The target was a CsgH-like domain-containing protein from Nitrobacteraceae, possibly a single domain of the full protein, and the binder was a 66-residue minibinder.

Target sequence: MKCDIRTTAEDGLLRIEAVATAARPTTGSYRLVVTKNSTTGISENHQSGSFELSPGDETVLTTIILDGSARGHYRASLIVESGLGRSSCVSP

Starting binder: MVKIDDPNFIITFTDKKGKKWKVKDLPGISSGDLIYVLIDKDDNPYLIIEDRKTKKKYKVPFEKIN

Structure prediction before any mutation:
Amino acid sequence: MKCDIRTTAEDGLLRIEAVATAARPTTGSYRLVVTKNSTTGISENHQSGSFELSPGDETVLTTIILDGSARGHYRASLIVESGLGRSSCVSP
Amino acid sequence: MVKIDDPNFIITFTDKKGKKWKVKDLPGISSGDLIYVLIDKDDNPYLIIEDRKTKKKYKVPFEKIN
């Protein structure tokens, strides 16, 4: 199992994508926590879910878009888990 | 295929005055949907859910805590 967190600043917003990949077909679960502490306030986003992956494909598990003040003022933590193992990643 | 399993979908917000807000889990949100956590002109938080395929959007308000 591998995970990644991709961030993009666009149109005055901050897009955060949680991504998983696997070398074999697998099912698993994920947990994502995104926090922001900026001039517009403090937000905390907790979500979890399940997924099915095809080999060689990366899959965007979820996409969270925050207001632009979050740029440089956020943290994201992702855990993915399946029969193939567990992976964790953070952004920034 | 990805599926968001409630009840663990929780979004909270603390505004500039220290007031706390919460959004409940939303049954039926797919992980392919885009989840926007935004602030309106009156500094109130709101959520927009956009279906990635159809581009249809719907608004979910936050509710105050306490």

The site consisted mostly of two stretches of target strand, roughly I42 to L53 and T59 to D67, together with the loop around T40. The binder's first and second strands paired with the former stretch through backbone hydrogen bonds, and its fourth strand paired with the latter. Structures and binding outcomes alike are a model's in silico predictions, not measurements. Each design was made from the best one so far, the incumbent, and compared with it.

## Design 1: M1→R

M1→R left predicted binding unchanged, and the starting design stayed the incumbent. At the binder's N-terminus, methionine and arginine both hydrogen-bonded to target E52, backbone to backbone. A main-chain contact of that kind probably depended little on the side chain.

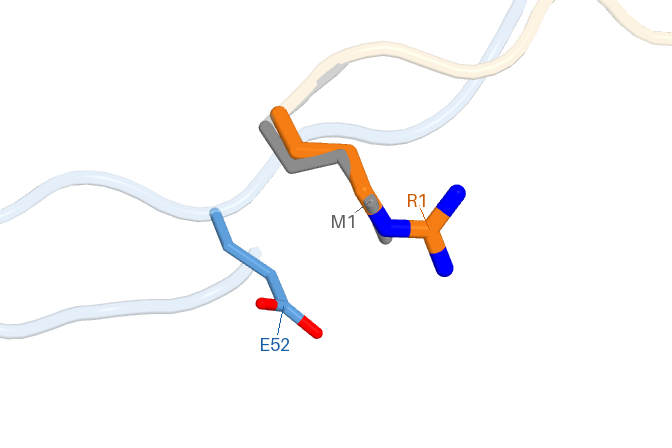
M1→R beside target E52, with the old side chain in gray, the new one in orange and the target in blue. The close-ups each come from a single predicted structure, whose polar contacts are dashed; the description keeps to bonds found in a majority of the models.

## Design 2: F9→E and F13→L

With F9→E and F13→L, both in the binder's second strand, predicted binding was weaker, and neither was kept. Glutamate stayed against target Q47 and added a hydrogen bond to it. The phenylalanine at position 13 had covered target G41, I42 and S43, whereas leucine reached only S43. Elsewhere, binder L38 gained contact with target D67. The reduced coverage at position 13 was a plausible cause, but the two mutations were not separated.

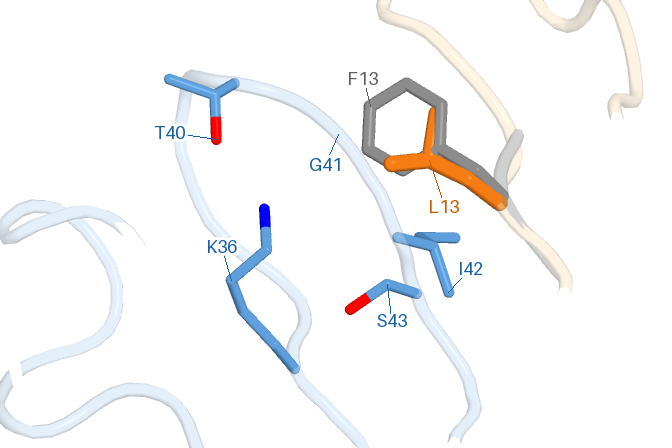
F13→L with target K36 and T40 to S43.

## Design 3: N8→R

Predicted binding was unchanged by N8→R, which was not retained. Early in the second strand, asparagine had only grazed target H46, Q47 and S48, while arginine paired its backbone with that of S48. Binder V2 and I4 also came against target L53 and F51, respectively, and binder K3 made a main-chain hydrogen bond with target E52. These extra contacts brought no evident advantage.

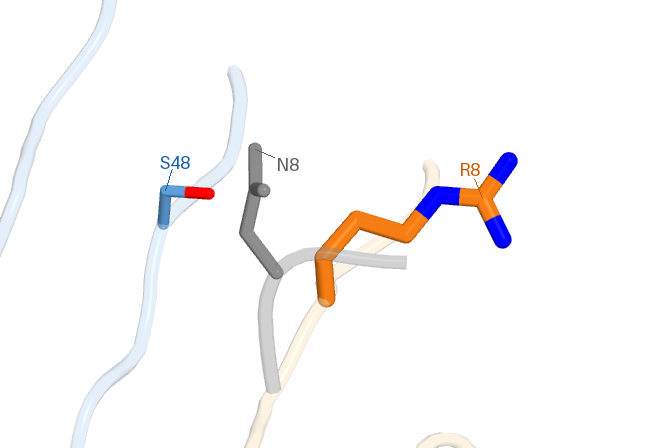
N8→R next to target S48.

## Design 4: F13→P

F13→P was predicted to impair binding severely and was discarded. Phenylalanine had lain across target G41, I42 and S43, but the proline variant could not be placed reliably, so its contacts are unknown. Proline has no amide hydrogen and restricts the backbone. It probably distorted the strand between binder T12 and T14, which had paired with target E44 and I42.

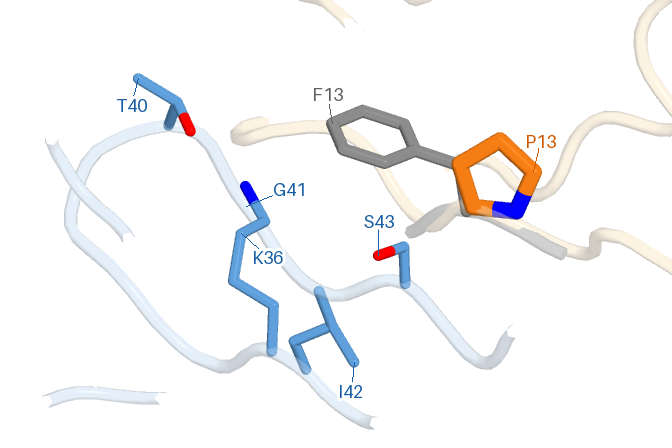
F13→P shown with target K36 and T40 to S43.

## Design 5: F13→H and P27→K

Together, F13→H and P27→K improved predicted binding, and this design became the incumbent. Histidine preserved the contact with target G41 and replaced the other packing with hydrogen bonds to target S43 and the backbone of T40 and I42. A ring with polar nitrogens seemed well suited to this patch of hydroxyl and main-chain groups.

Binder position 27, in a loop, had no persistent target contact as either proline or lysine. Elsewhere, binder I4 met target L61, binder I39 met target T40, and binder V37 paired with the backbone of target D67. Histidine was the likelier contributor, although it was never tested alone.

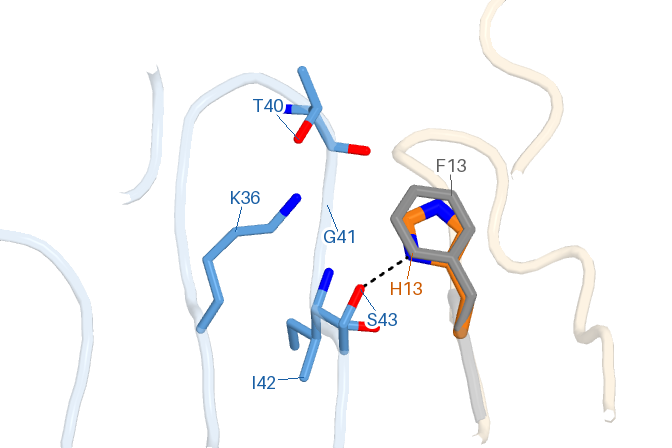
F13→H among target K36, T40, G41, I42 and S43.

## Design 6: F9→L and K16→R

The pair F9→L and K16→R made no appreciable difference to predicted binding, so the incumbent stood. Leucine rested on target Q47 as phenylalanine had, suggesting that this contact did not require a ring. In the loop after the second strand, lysine had only brushed target S38, T39 and G41. Arginine settled against T39 without apparent benefit.

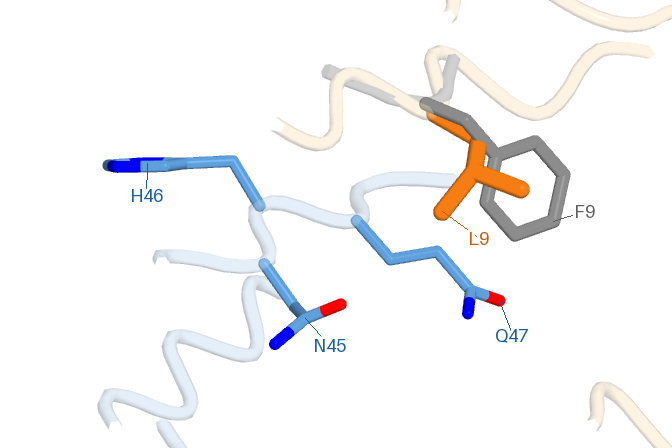
F9→L alongside target N45, H46 and Q47.

## Design 7: I39→V

Predicted binding was stronger with I39→V, and the mutation was carried forward. This fourth-strand position lay against target T40 before and after. Binder H13 lost its hydrogen bonds to target T40 and S43, and binder V37 lost its pairing with target D67. Valine keeps isoleucine's strand-favoring branch with one carbon fewer and may have fitted more easily by the target loop, but the contacts did not explain the gain.

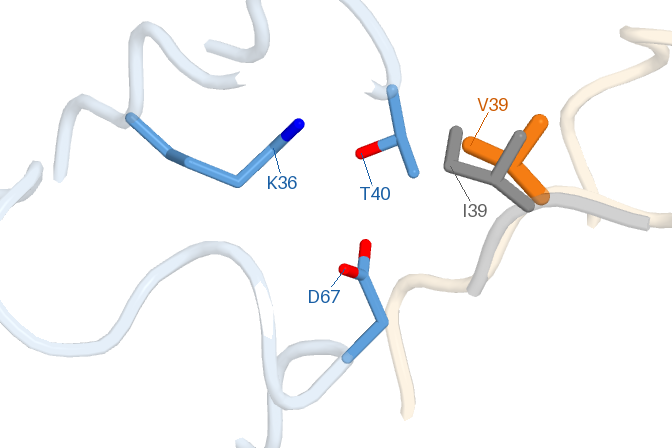
I39→V with target K36, T40 and D67.

## Design 8: I35→P

I35→P sharply reduced predicted binding and was dropped. Isoleucine had tied the fourth strand to target T63 and I65 through backbone hydrogen bonds. Proline kept the bond to I65 and touched T63 and I64, but lost the bond to T63, as expected for a residue with no amide hydrogen. Binder R52 also moved near target R15, bringing positive charges together. Broken strand pairing was the likely main cost, perhaps compounded by repulsion.

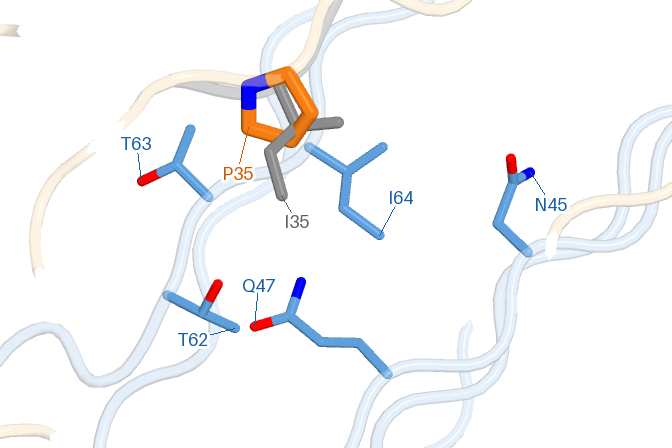
I35→P with target N45, Q47 and T62 to I64.

## Design 9: F9→N

After F9→N, predicted binding was about the same, and phenylalanine stayed. Asparagine maintained the contact with target Q47 and hydrogen-bonded to it, while binder D5 lost its backbone bond to target S50. Either these changes offset each other or the side chain at binder position 9 mattered little, as the leucine variant had also suggested.

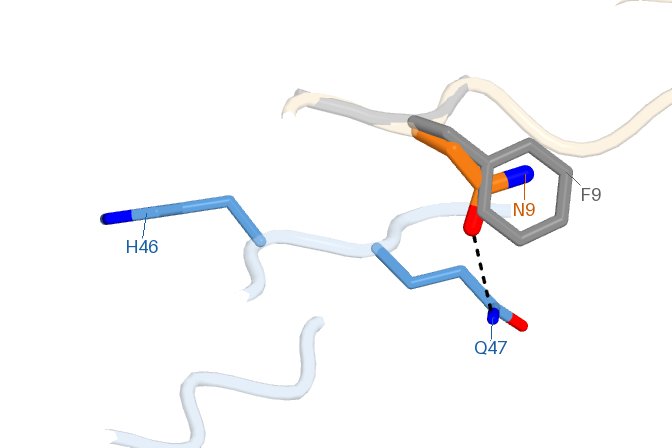
F9→N near target H46 and Q47.

## Design 10: T12→Y

T12→Y was predicted neither to improve nor to impair binding and was not adopted. Both threonine and tyrosine held the second strand to target E44 through the main chain. The larger ring found no additional packing on the target.

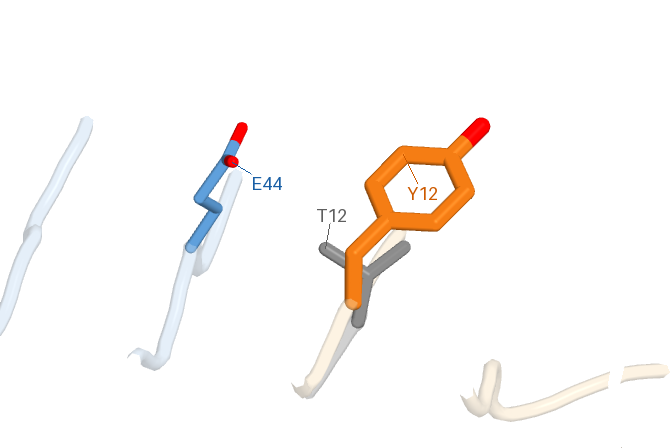
T12→Y opposite target E44.

## Design 11: V37→M

V37→M improved predicted binding and gave the new incumbent. Valine, in the fourth strand, had paired with the backbone of target I65 and leaned on L66. Methionine did the same and also reached target N45 and I64, thereby touching both stretches of the site. Its long, flexible, nonpolar side chain probably filled space that valine could not. Binder H13 also regained its hydrogen bond to target S43, while binder D5 lost its backbone bond to target S50.

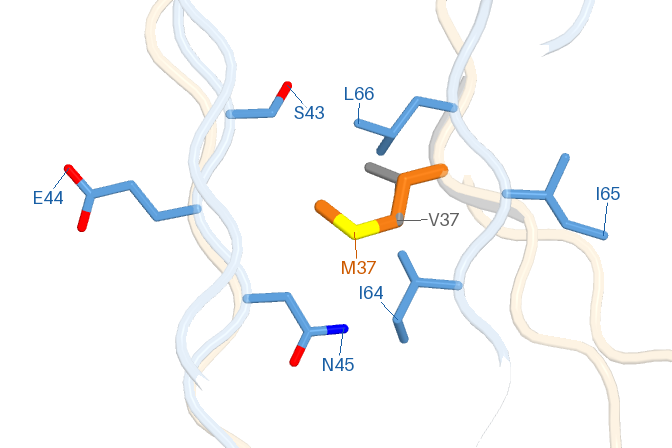
V37→M with target S43 to N45 and I64 to L66.

## Design 12: D33→Y

Predicted binding was much weaker with D33→Y, so aspartate was retained. In the loop before the fourth strand, both residues made only glancing contact with target T63, and the differences lay elsewhere. Binder M37 shifted from target N45 and I64 to S43, and binder H13 lost its hydrogen bond to that serine. Binder R52 hydrogen-bonded to target T63 but also approached the like-charged target R15. Aspartate may have helped organize this part of the binder or offset the nearby positive charge.

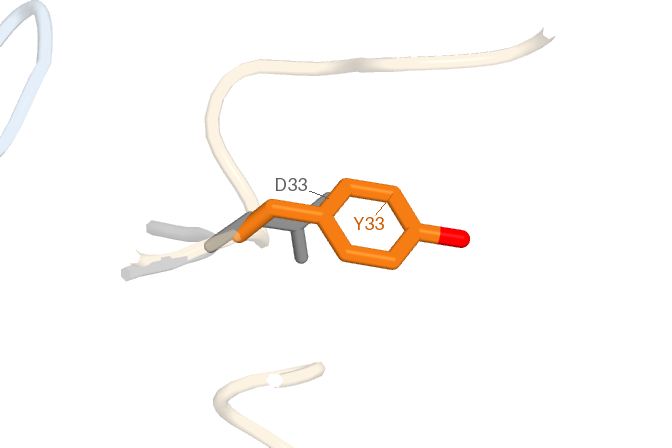
D33→Y, with no target residue close enough to be drawn.

## Design 13: T12→Y with M37 present

On the incumbent that now carried M37, T12→Y reduced predicted binding and was set aside. The backbone bond to target E44 survived, but binder M37 lost its contacts with target N45 and I64, and binder R52 drew close to target R15. The same mutation had been neutral in design 10. One reading is that tyrosine disturbed packing that methionine supplied and the earlier valine had never made.

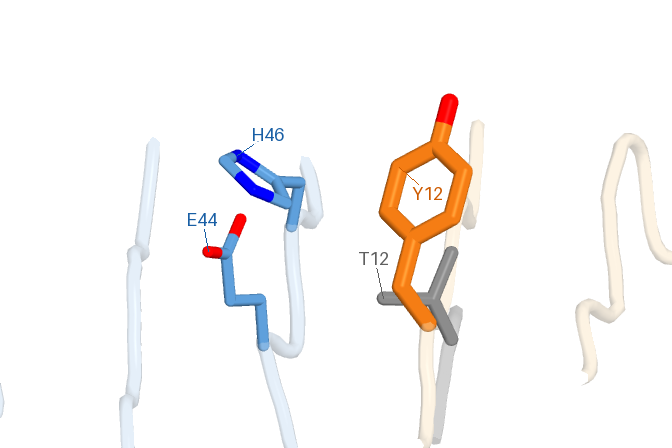
T12→Y beside target E44 and H46.

## Design 14: I11→Q

I11→Q was predicted to impair binding, leaving the incumbent in place. Like isoleucine, glutamine lay against target N45 from the second strand, and it added hydrogen bonds to N45 and the backbone of target H46.

The binder's N-terminus also rearranged. M1 exchanged its hydrogen bond to target S54 for bonds to Y30 and L61, binder V2 moved from target T59 to Q47, and binder I4 left target Y30. The new bonds may not have repaid the cost of stripping water from an amide and giving up a strand-favoring hydrophobic residue.

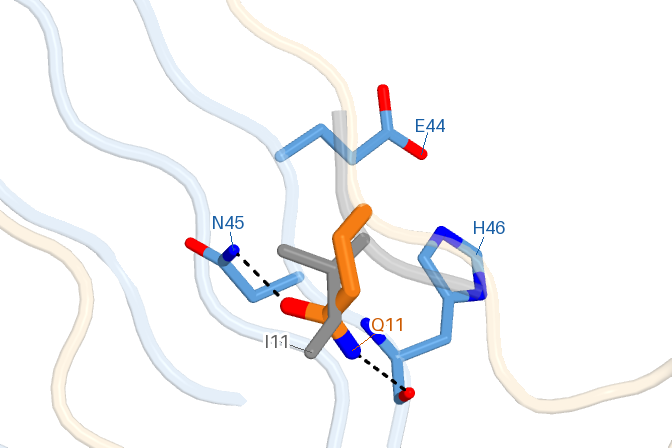
I11→Q with target E44, N45 and H46.

## Design 15: V2→A

V2→A left predicted binding essentially unchanged and was not carried forward. Alanine still touched target T59 from the first strand, so valine's extra bulk apparently added little there.

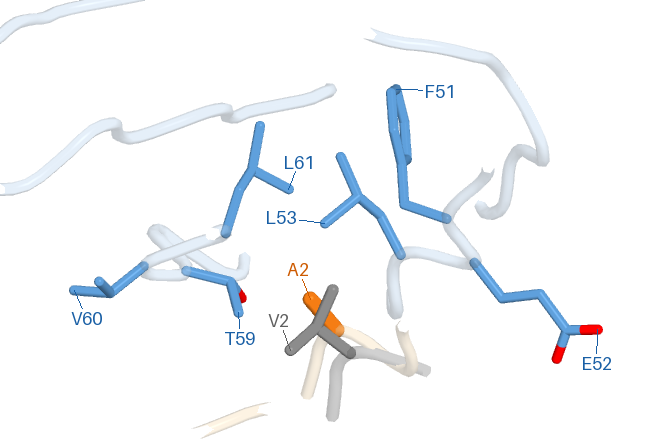
V2→A with target F51 to L53 and T59 to L61.

## Design 16: T14→I and D33→P

Combining T14→I with D33→P gave weaker predicted binding, and neither was kept. Isoleucine preserved the second strand's backbone bond to target I42. Proline skimmed target T62 and T63, much as aspartate had skimmed T63. However, binder H13 lost its hydrogen bond to target S43, binder Y36 left target L13, and binder M37 moved from target N45 to S43. The resemblance to design 12 pointed toward the loss of aspartate, though an effect of T14→I could not be excluded.

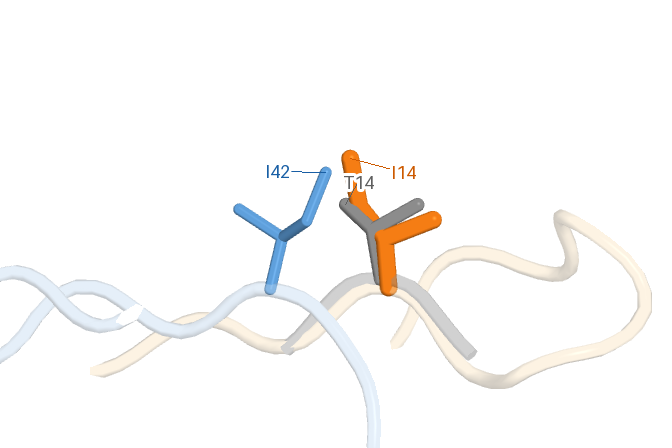
T14→I next to target I42.

## The final design

The best design overall was design 11, which carried F13→H, P27→K, V37→M and I39→V. Its predicted binding was much stronger than that of the start, and its interface was modelled with confidence.

Final binder: MVKIDDPNFIITHTDKKGKKWKVKDLKGISSGDLIYMLVDKDDNPYLIIEDRKTKKKYKVPFEKIN

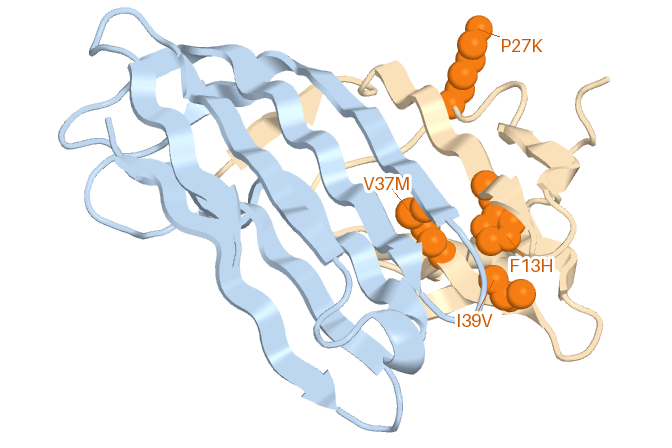
The whole final complex, with the target in pale blue, the binder in pale orange and the side chains that differ from the start as orange spheres.

## What this target wants from a binder

The predictions favored intact strand pairing along both stretches of the site. Binder K3, N8, I10, T12 and T14 paired with target E52, S48, H46, E44 and I42, respectively, while binder I35 and M37 held the target backbone at T63 and I65. Nonpolar packing accompanied this framework, with binder I4 on target Y30, F51 and L61, and binder L34 and Y36 around target I65, although those three binder positions were never varied.

The favored binder side chains were a long, flexible hydrophobe at 37 to span target N45, I64 and L66, a compact valine at 39 against target T40, and isoleucine over glutamine at 11. At 13, a polar ring by target G41 to S43 looked best, with the caveat that histidine arrived together with P27→K. Binder positions 1, 2, 8, 9 and 16 each accepted a substitution with little predicted effect.

The predictions argued against proline within the paired strands at binder positions 13 and 35, against replacing binder D33 despite its slight contact, and against tyrosine at 12 once M37 was present. Added hydrogen bonds alone were a poor guide to stronger predicted binding.